Engineer: The target is a DUF2807 domain-containing protein from Flavobacterium.

Target sequence: MKKLLFICVLFLAGFTANAQSASKLEGNGKIVSQTRNTSDYDAIKISGSFDVDLVAGKEGKIALKGEENLLASVKVEVEGNTLKIYMQKNTSIRTSNGQKIEVTIPIEKITDLNLSGSGNIRSKDAIKNESFSAKLSGSGNFNLNLDTNSFQLNVSGSGNANVKGKADNFNSKLSGSGDIDAVNLNAKKVEATVSGSGNSRVTSTESITARVSGSGKIKYAGNPEKRDVKVSGSGNISKA

Starting minibinder: SYPIFSDIGELQAFLEKLIEEGNSYGINEFLYDNFQDNEDVMARLIKIEKLYDAGDISFDEMVAMLRQVVKEQ

All structures and binding effects discussed here are computed predictions, not measurements.

The first candidate is Gly55Asn, in a binder loop where the glycine makes a backbone-to-backbone hydrogen bond with the target's Ile93. Is predicted binding better, or not?

Analyst: Not. It's far worse, with no reliable bound arrangement. Glycine can adopt backbone angles that other residues find costly, and this loop may depend on that freedom.

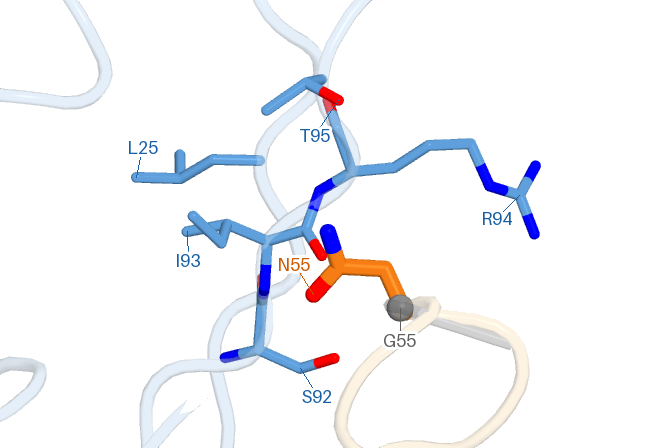
Gly55Asn near the target's Ser92, Ile93 and Arg94, with the old side chain gray, the new one orange and target residues blue. In every panel, a dashed line is a polar contact in that particular model; the text goes by what most predictions agree on, which may be fewer bonds.

Engineer: The binder's Glu20 grazes the target's Lys89, and its loop residue Gln36 hydrogen-bonds to the target's Ser175. Does Glu20Trp with Gln36Asn give better predicted affinity?

Analyst: No, much poorer, and the binder's placement becomes uncertain. Tryptophan trades a charge for bulk, while asparagine may be too short to reach the serine. Either could be responsible.

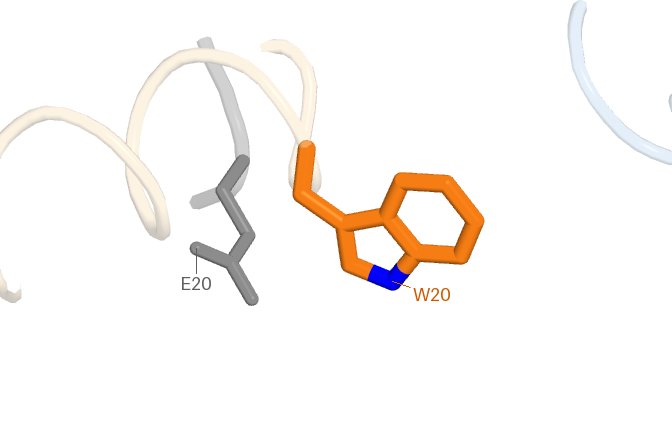
Glu20Trp, with no target residue close enough to draw.

Engineer: Next come Glu21Asp and Glu49Tyr. The binder's Glu21 brushes the target's Lys89. Glu49, in helix 3, lies against the target's Gly117 and Gly138 and hydrogen-bonds to Ser139. How does modelled binding compare with the working design's?

Analyst: It is far worse, with no convincing complex. An aromatic ring may fit poorly against those glycine loops, though the shortening at position 21 could also contribute.

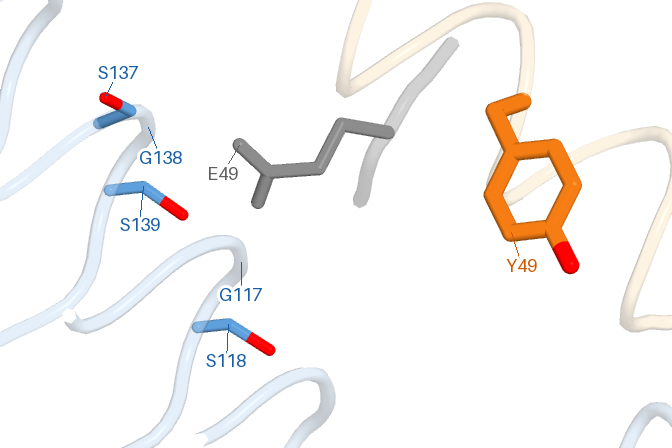
Glu49Tyr beside the target's Gly117, Gly138 and Ser139.

Engineer: Say we put in Glu39Ile. This helix 3 glutamate rests against the target's Gly196 and hydrogen-bonds to the backbone and side chain of Ser197. Predicted gain, loss, or no real change?

Analyst: A large loss, leaving the docking unresolved. Isoleucine's side chain cannot make those hydrogen bonds, which probably matter in this design's arrangement.

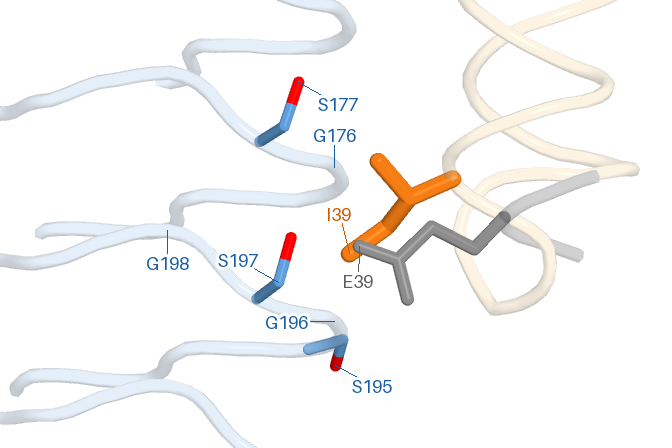
Glu39Ile near the target's Gly196 and Ser197.

Engineer: The binder's loop residue Asp56 forms a salt bridge with the target's Arg94 and a backbone hydrogen bond to Lys24. Is binding expected to be better after Asp56Glu?

Analyst: Not better; essentially unchanged, so the starting design stays. The backbone bond survives, the salt bridge goes, and the binder's Glu29 picks up contact with the target's Ser137. That bridge seems dispensable, or its loss is offset.

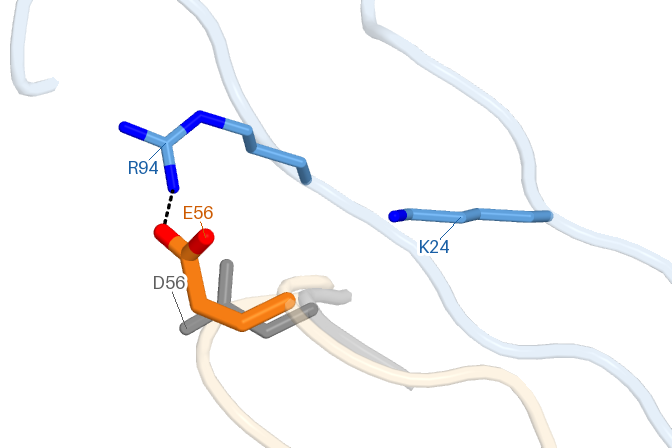
Asp56Glu with the target's Lys24 and Arg94.

Engineer: In helix 2, the binder's Asp33 forms a salt bridge with the target's Lys135, and Glu49 still bonds to the target's Ser139. Does Asp33Ser with Glu49Asp improve computed affinity?

Analyst: No, it is much poorer, and no trustworthy complex emerges. Serine gives up the charge pairing and aspartate has less reach, so two polar anchors may weaken together.

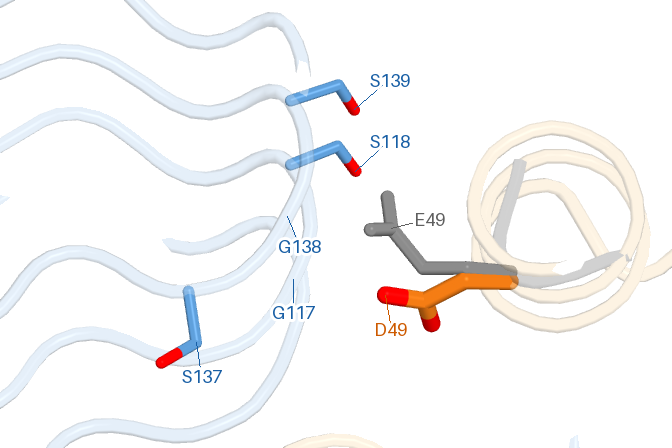
Glu49Asp beside the target's Gly117, Gly138 and Ser139.

Engineer: Now Asp40Glu and Asp53Glu, both in helix 3. Asp40 has no lasting target contact, while Asp53 hydrogen-bonds to the backbone and side chain of the target's Ser118. How does this candidate compare?

Analyst: It is predicted to bind far better, and becomes the working design. Glu40 stays clear of the target, Glu53 bonds to the target's Ser139 instead, and the binder shifts. Its Glu29 gains contact with the target's Ser137, and its Tyr32 trades the target's Gly138 for Ser156 and Gly157. Hydrogen bonds from the binder's Gln36 to the target's Ser175, and from Glu39 to the target's Ser197 backbone, disappear. The longer acid at 53 may permit better seating, and glutamate generally suits helices better than aspartate, but neither replacement is isolated.

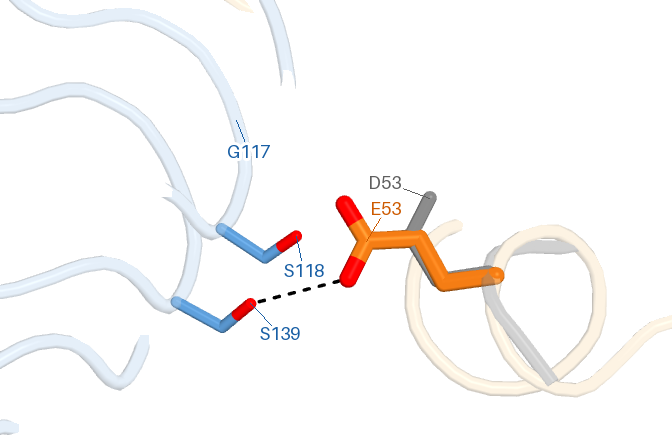
Asp53Glu with the target's Gly117, Ser118 and Ser139.

Engineer: Say we add Gly26Asp, at a helix 2 position with no persistent target contact. Gain, loss, or no real change?

Analyst: A large predicted loss. The aspartate only skims the target's Lys45, the binder moves, and its Ile46 loses contact with the target's Gly176. There may be too little room for this side chain.

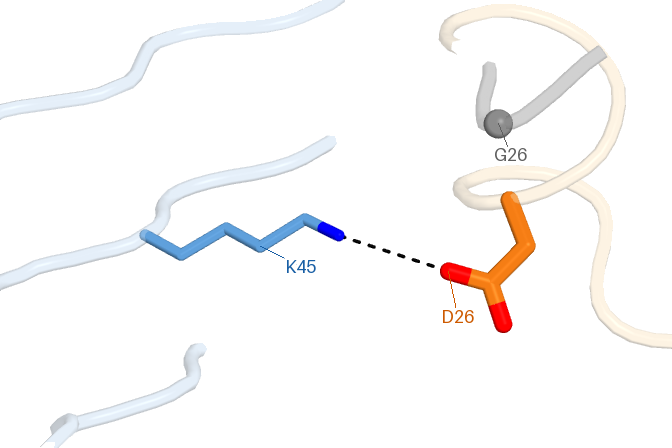
Gly26Asp near the target's Lys45.

Engineer: Arg67, in the binder's helix 4, doesn't steadily touch the target either. Is modelled binding better after Arg67Lys?

Analyst: No, far worse, and the binding mode becomes unclear. Interface contacts don't explain it. Arginine might support the binder's own fold.

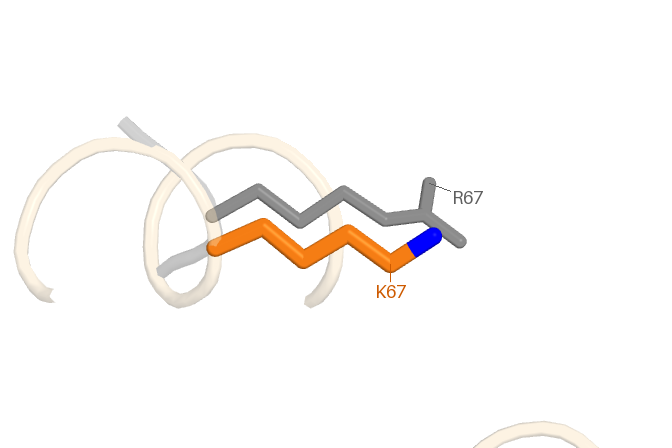
Arg67Lys, with no target residue in drawing range.

Engineer: The binder's Asp33 pairs with the target's Lys135, and Met42, in helix 3, leans on the target's Ser175. Does Asp33Tyr with Met42Tyr give better predicted affinity?

Analyst: No, much poorer, without a dependable placement. One tyrosine removes a salt bridge, and the other puts a rigid ring where flexible methionine meets a shallow surface. Their effects can't be separated.

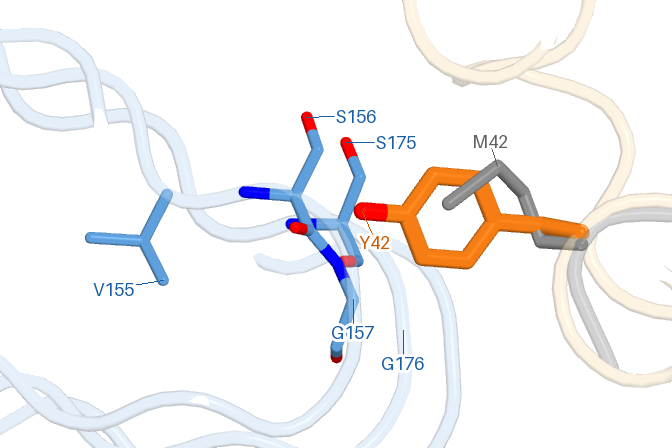
Met42Tyr near the target's Ser156, Gly157 and Ser175.

Engineer: The binder's Glu29 now forms salt bridges with the target's Lys45 and Lys135 and hydrogen-bonds to Asn114 and Ser116. The binder's Ile46 sits against the target's Gly157 and Gly176. Following Glu29Asp and Ile46Phe, how does binding compare?

Analyst: It is predicted to be far worse, with the complex left in doubt. Aspartate keeps the charge but may not reach all those partners, and phenylalanine may be too large against the glycines.

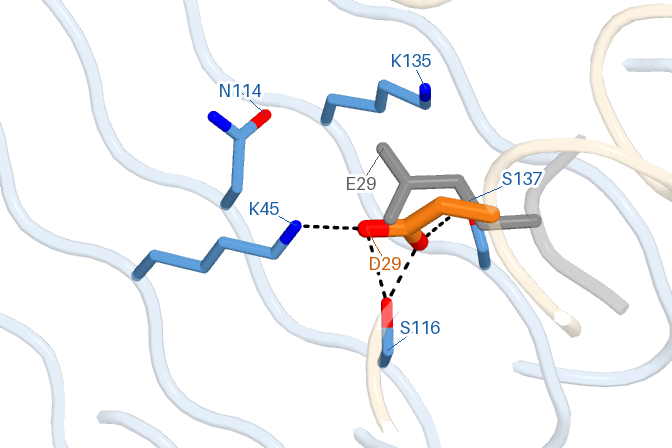
Glu29Asp among the target's Lys45, Asn114, Ser116 and Lys135.

Engineer: Say we make Glu29Trp alone, at the center of that same polar network. Gain, loss, or no real change?

Analyst: A predicted loss. Tryptophan lies across the target's Lys45, Asn114, Leu115, Ser116 and Lys135, but the salt bridges and hydrogen bonds are gone. The binder shifts, its Tyr25 leaving the target's Gly48, Ser116 and Gly117 for Lys45, Lys84 and Tyr86. Covering this patch apparently doesn't make up for matching its charge.

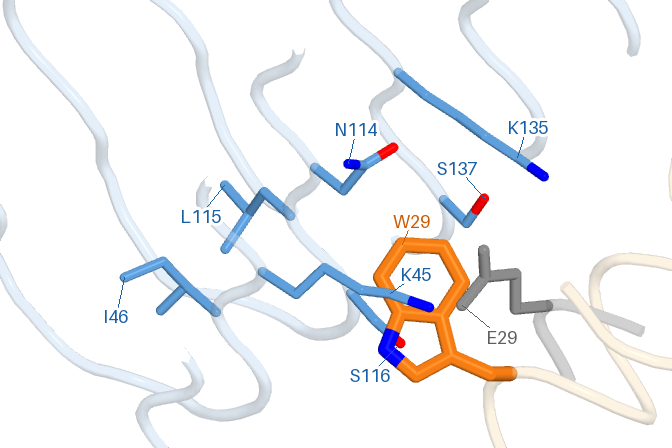
Glu29Trp among the target's Lys45, Asn114, Leu115, Ser116 and Lys135.

Engineer: Back in helix 1, Glu20 has only glancing contact with the target's Lys89. Is binding expected to be better after Glu20Gln?

Analyst: No, it's far worse, and the binder finds no well-defined position. So faint a contact hardly explains that. Both replacements tried here remove a negative charge, which may matter for attraction to the target or for the binder's own stability.

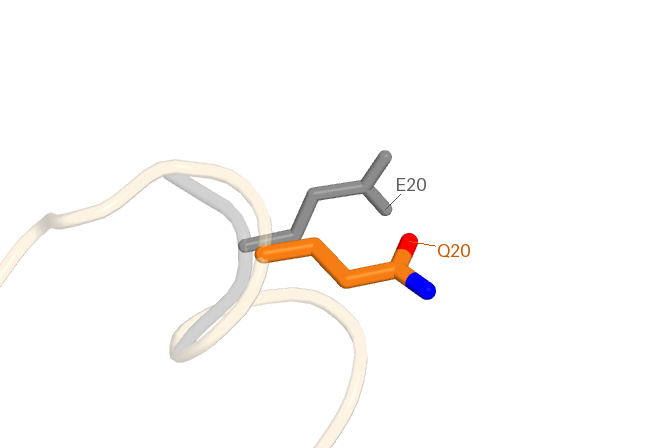
Glu20Gln, with no target residue near enough to show.

Engineer: Does Asp33Glu with Ile46Val give better computed affinity? The old residues meet the target's Lys135 and its Gly157 and Gly176, respectively.

Analyst: No, much poorer, and the docking is unreliable. Both changes are conservative, but a longer acid could misalign the salt bridge, and valine could leave a gap over the glycines. Either would suggest that length matters here.

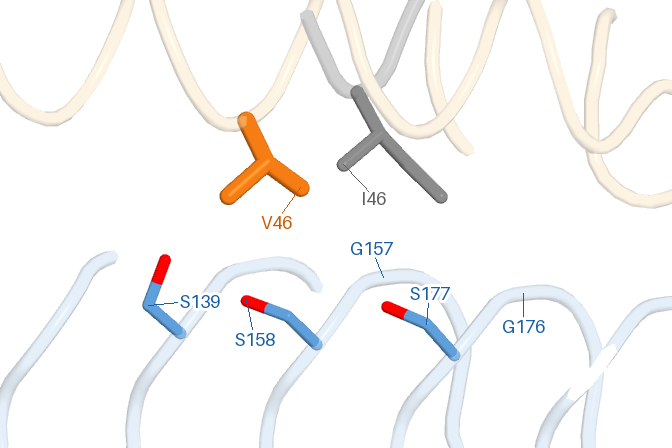
Ile46Val near the target's Gly157, Ser158 and Gly176.

Engineer: Next are Glu39Ile and Lys47Glu. In the working design, Glu39 simply rests against the target's Gly196, and Lys47, also in helix 3, has no regular target contact. How does this candidate compare?

Analyst: It is predicted to bind better, and both replacements carry forward. Ile39 touches the target's Gly196 and Ser213, while Glu47 stays off the interface. Glu39Ile was very costly earlier, but the glutamate then had hydrogen bonds to lose. With those already gone, a nonpolar side chain may suit the spot. Lys47Glu could also help, by making the binder more negative opposite the target's lysines, so the credit is unresolved.

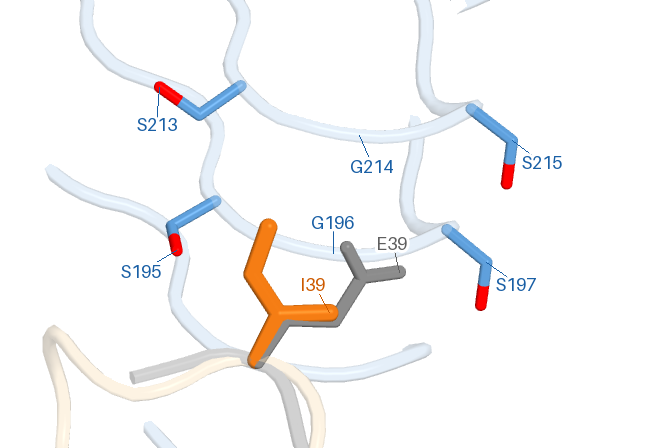
Glu39Ile beside the target's Gly196, Ser197 and Ser213.

Engineer: Say we put Gly26Asp into this updated design, where the glycine still lacks a stable target contact. Gain, loss, or no real change?

Analyst: Again a large predicted loss, this time with no credible bound arrangement. The same result in two backgrounds suggests that aspartate crowds the interface or disturbs helix 2, despite the target's lysines nearby.

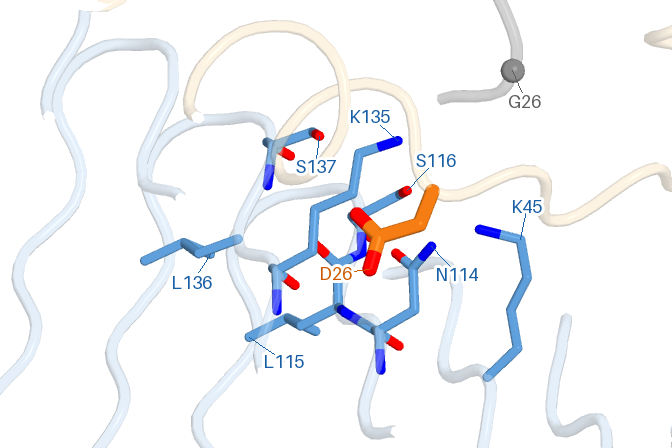
Gly26Asp near the target's Lys45, Ser116 and Lys135.

Engineer: The binder's Glu21 just grazes the target's Lys89. Is modelled binding better after Glu21Arg?

Analyst: Not better; about the same, so the working design keeps glutamate. Arginine makes no sustained target contact. Tolerating a charge reversal suggests that this position contributes little, and hints that Glu49Tyr was the more damaging half of that earlier pair.

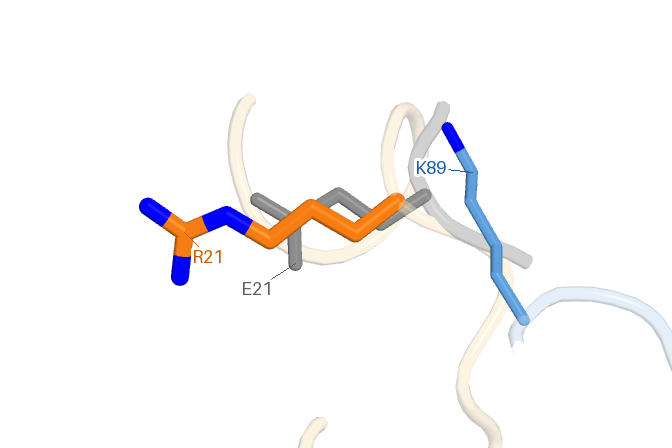
Glu21Arg near the target's Lys89.

Engineer: Asn28, in the binder's helix 2, has no consistent contact with the target. Does Asn28Phe give better predicted affinity?

Analyst: Yes, better, and it is kept. Phenylalanine doesn't engage the target either, so contacts don't explain the gain. It may steady the helix that presents the binder's Tyr25, Glu29 and Tyr32.

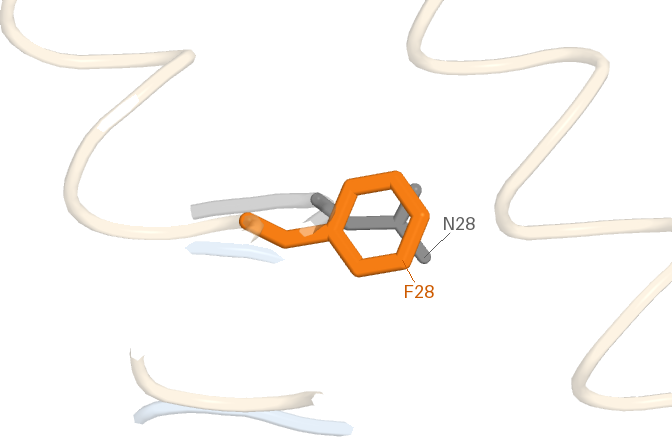
Asn28Phe, with no target residue close enough to draw.

Engineer: Which design is best overall?

Analyst: The one carrying Asn28Phe, Glu39Ile, Asp40Glu, Lys47Glu and Asp53Glu. It is predicted to bind far better than the start, with a confidently modelled interface.

Final sequence: SYPIFSDIGELQAFLEKLIEEGNSYGIFEFLYDNFQDNIEVMARLIEIEKLYEAGDISFDEMVAMLRQVVKEQ

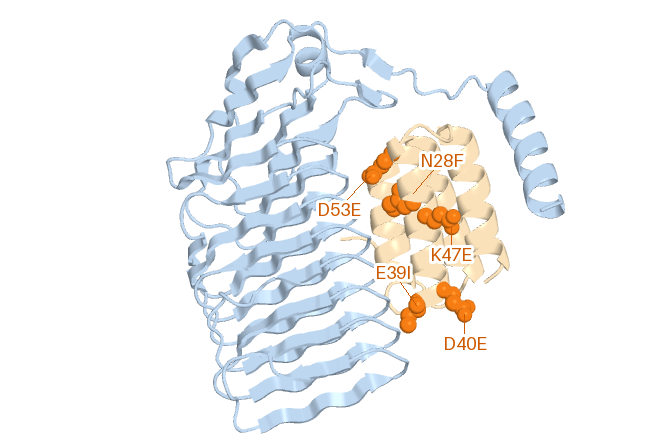
The whole final complex, with the target pale blue, the binder pale orange and side chains that differ from the start as orange spheres.

Engineer: What does this target want from a binder?

Analyst: The predictions favor acids facing its lysines and closely fitted side chains over its serines and glycines. The binder's Glu29 is central, reaching the target's Lys45, Lys135, Asn114 and Ser116. Asp33 also pairs with the target's Lys135, while Gln36 and Asp37 engage the target's Lys173. The binder's Tyr25 lays a ring over the target's Ser47, Gly48, Ser116 and Gly117, and Tyr32 covers the target's Ser137, Ser156 and Gly157.

Along helix 3, the modelled fit favors medium-sized nonpolar residues: Ile39 against the target's Gly196 and Ser213, Met42 against Ser156 and Ser175, and Ile46 against Gly157 and Gly176. Isoleucine at 39 appears suitable only once the glutamate's hydrogen bonds are gone. The binder's Glu53 adds a polar anchor to the target's Ser139.

The predictions argue against replacing the binder's Glu29 with tryptophan or its Gly26 with aspartate. They also discourage changing its Asp33, Met42, Ile46 or Glu49, though that evidence comes only from paired replacements. Finally, they favor keeping the binder's Glu20, Phe28, Gly55 and Arg67, so a residue with little or no side-chain contact shouldn't be assumed free to change.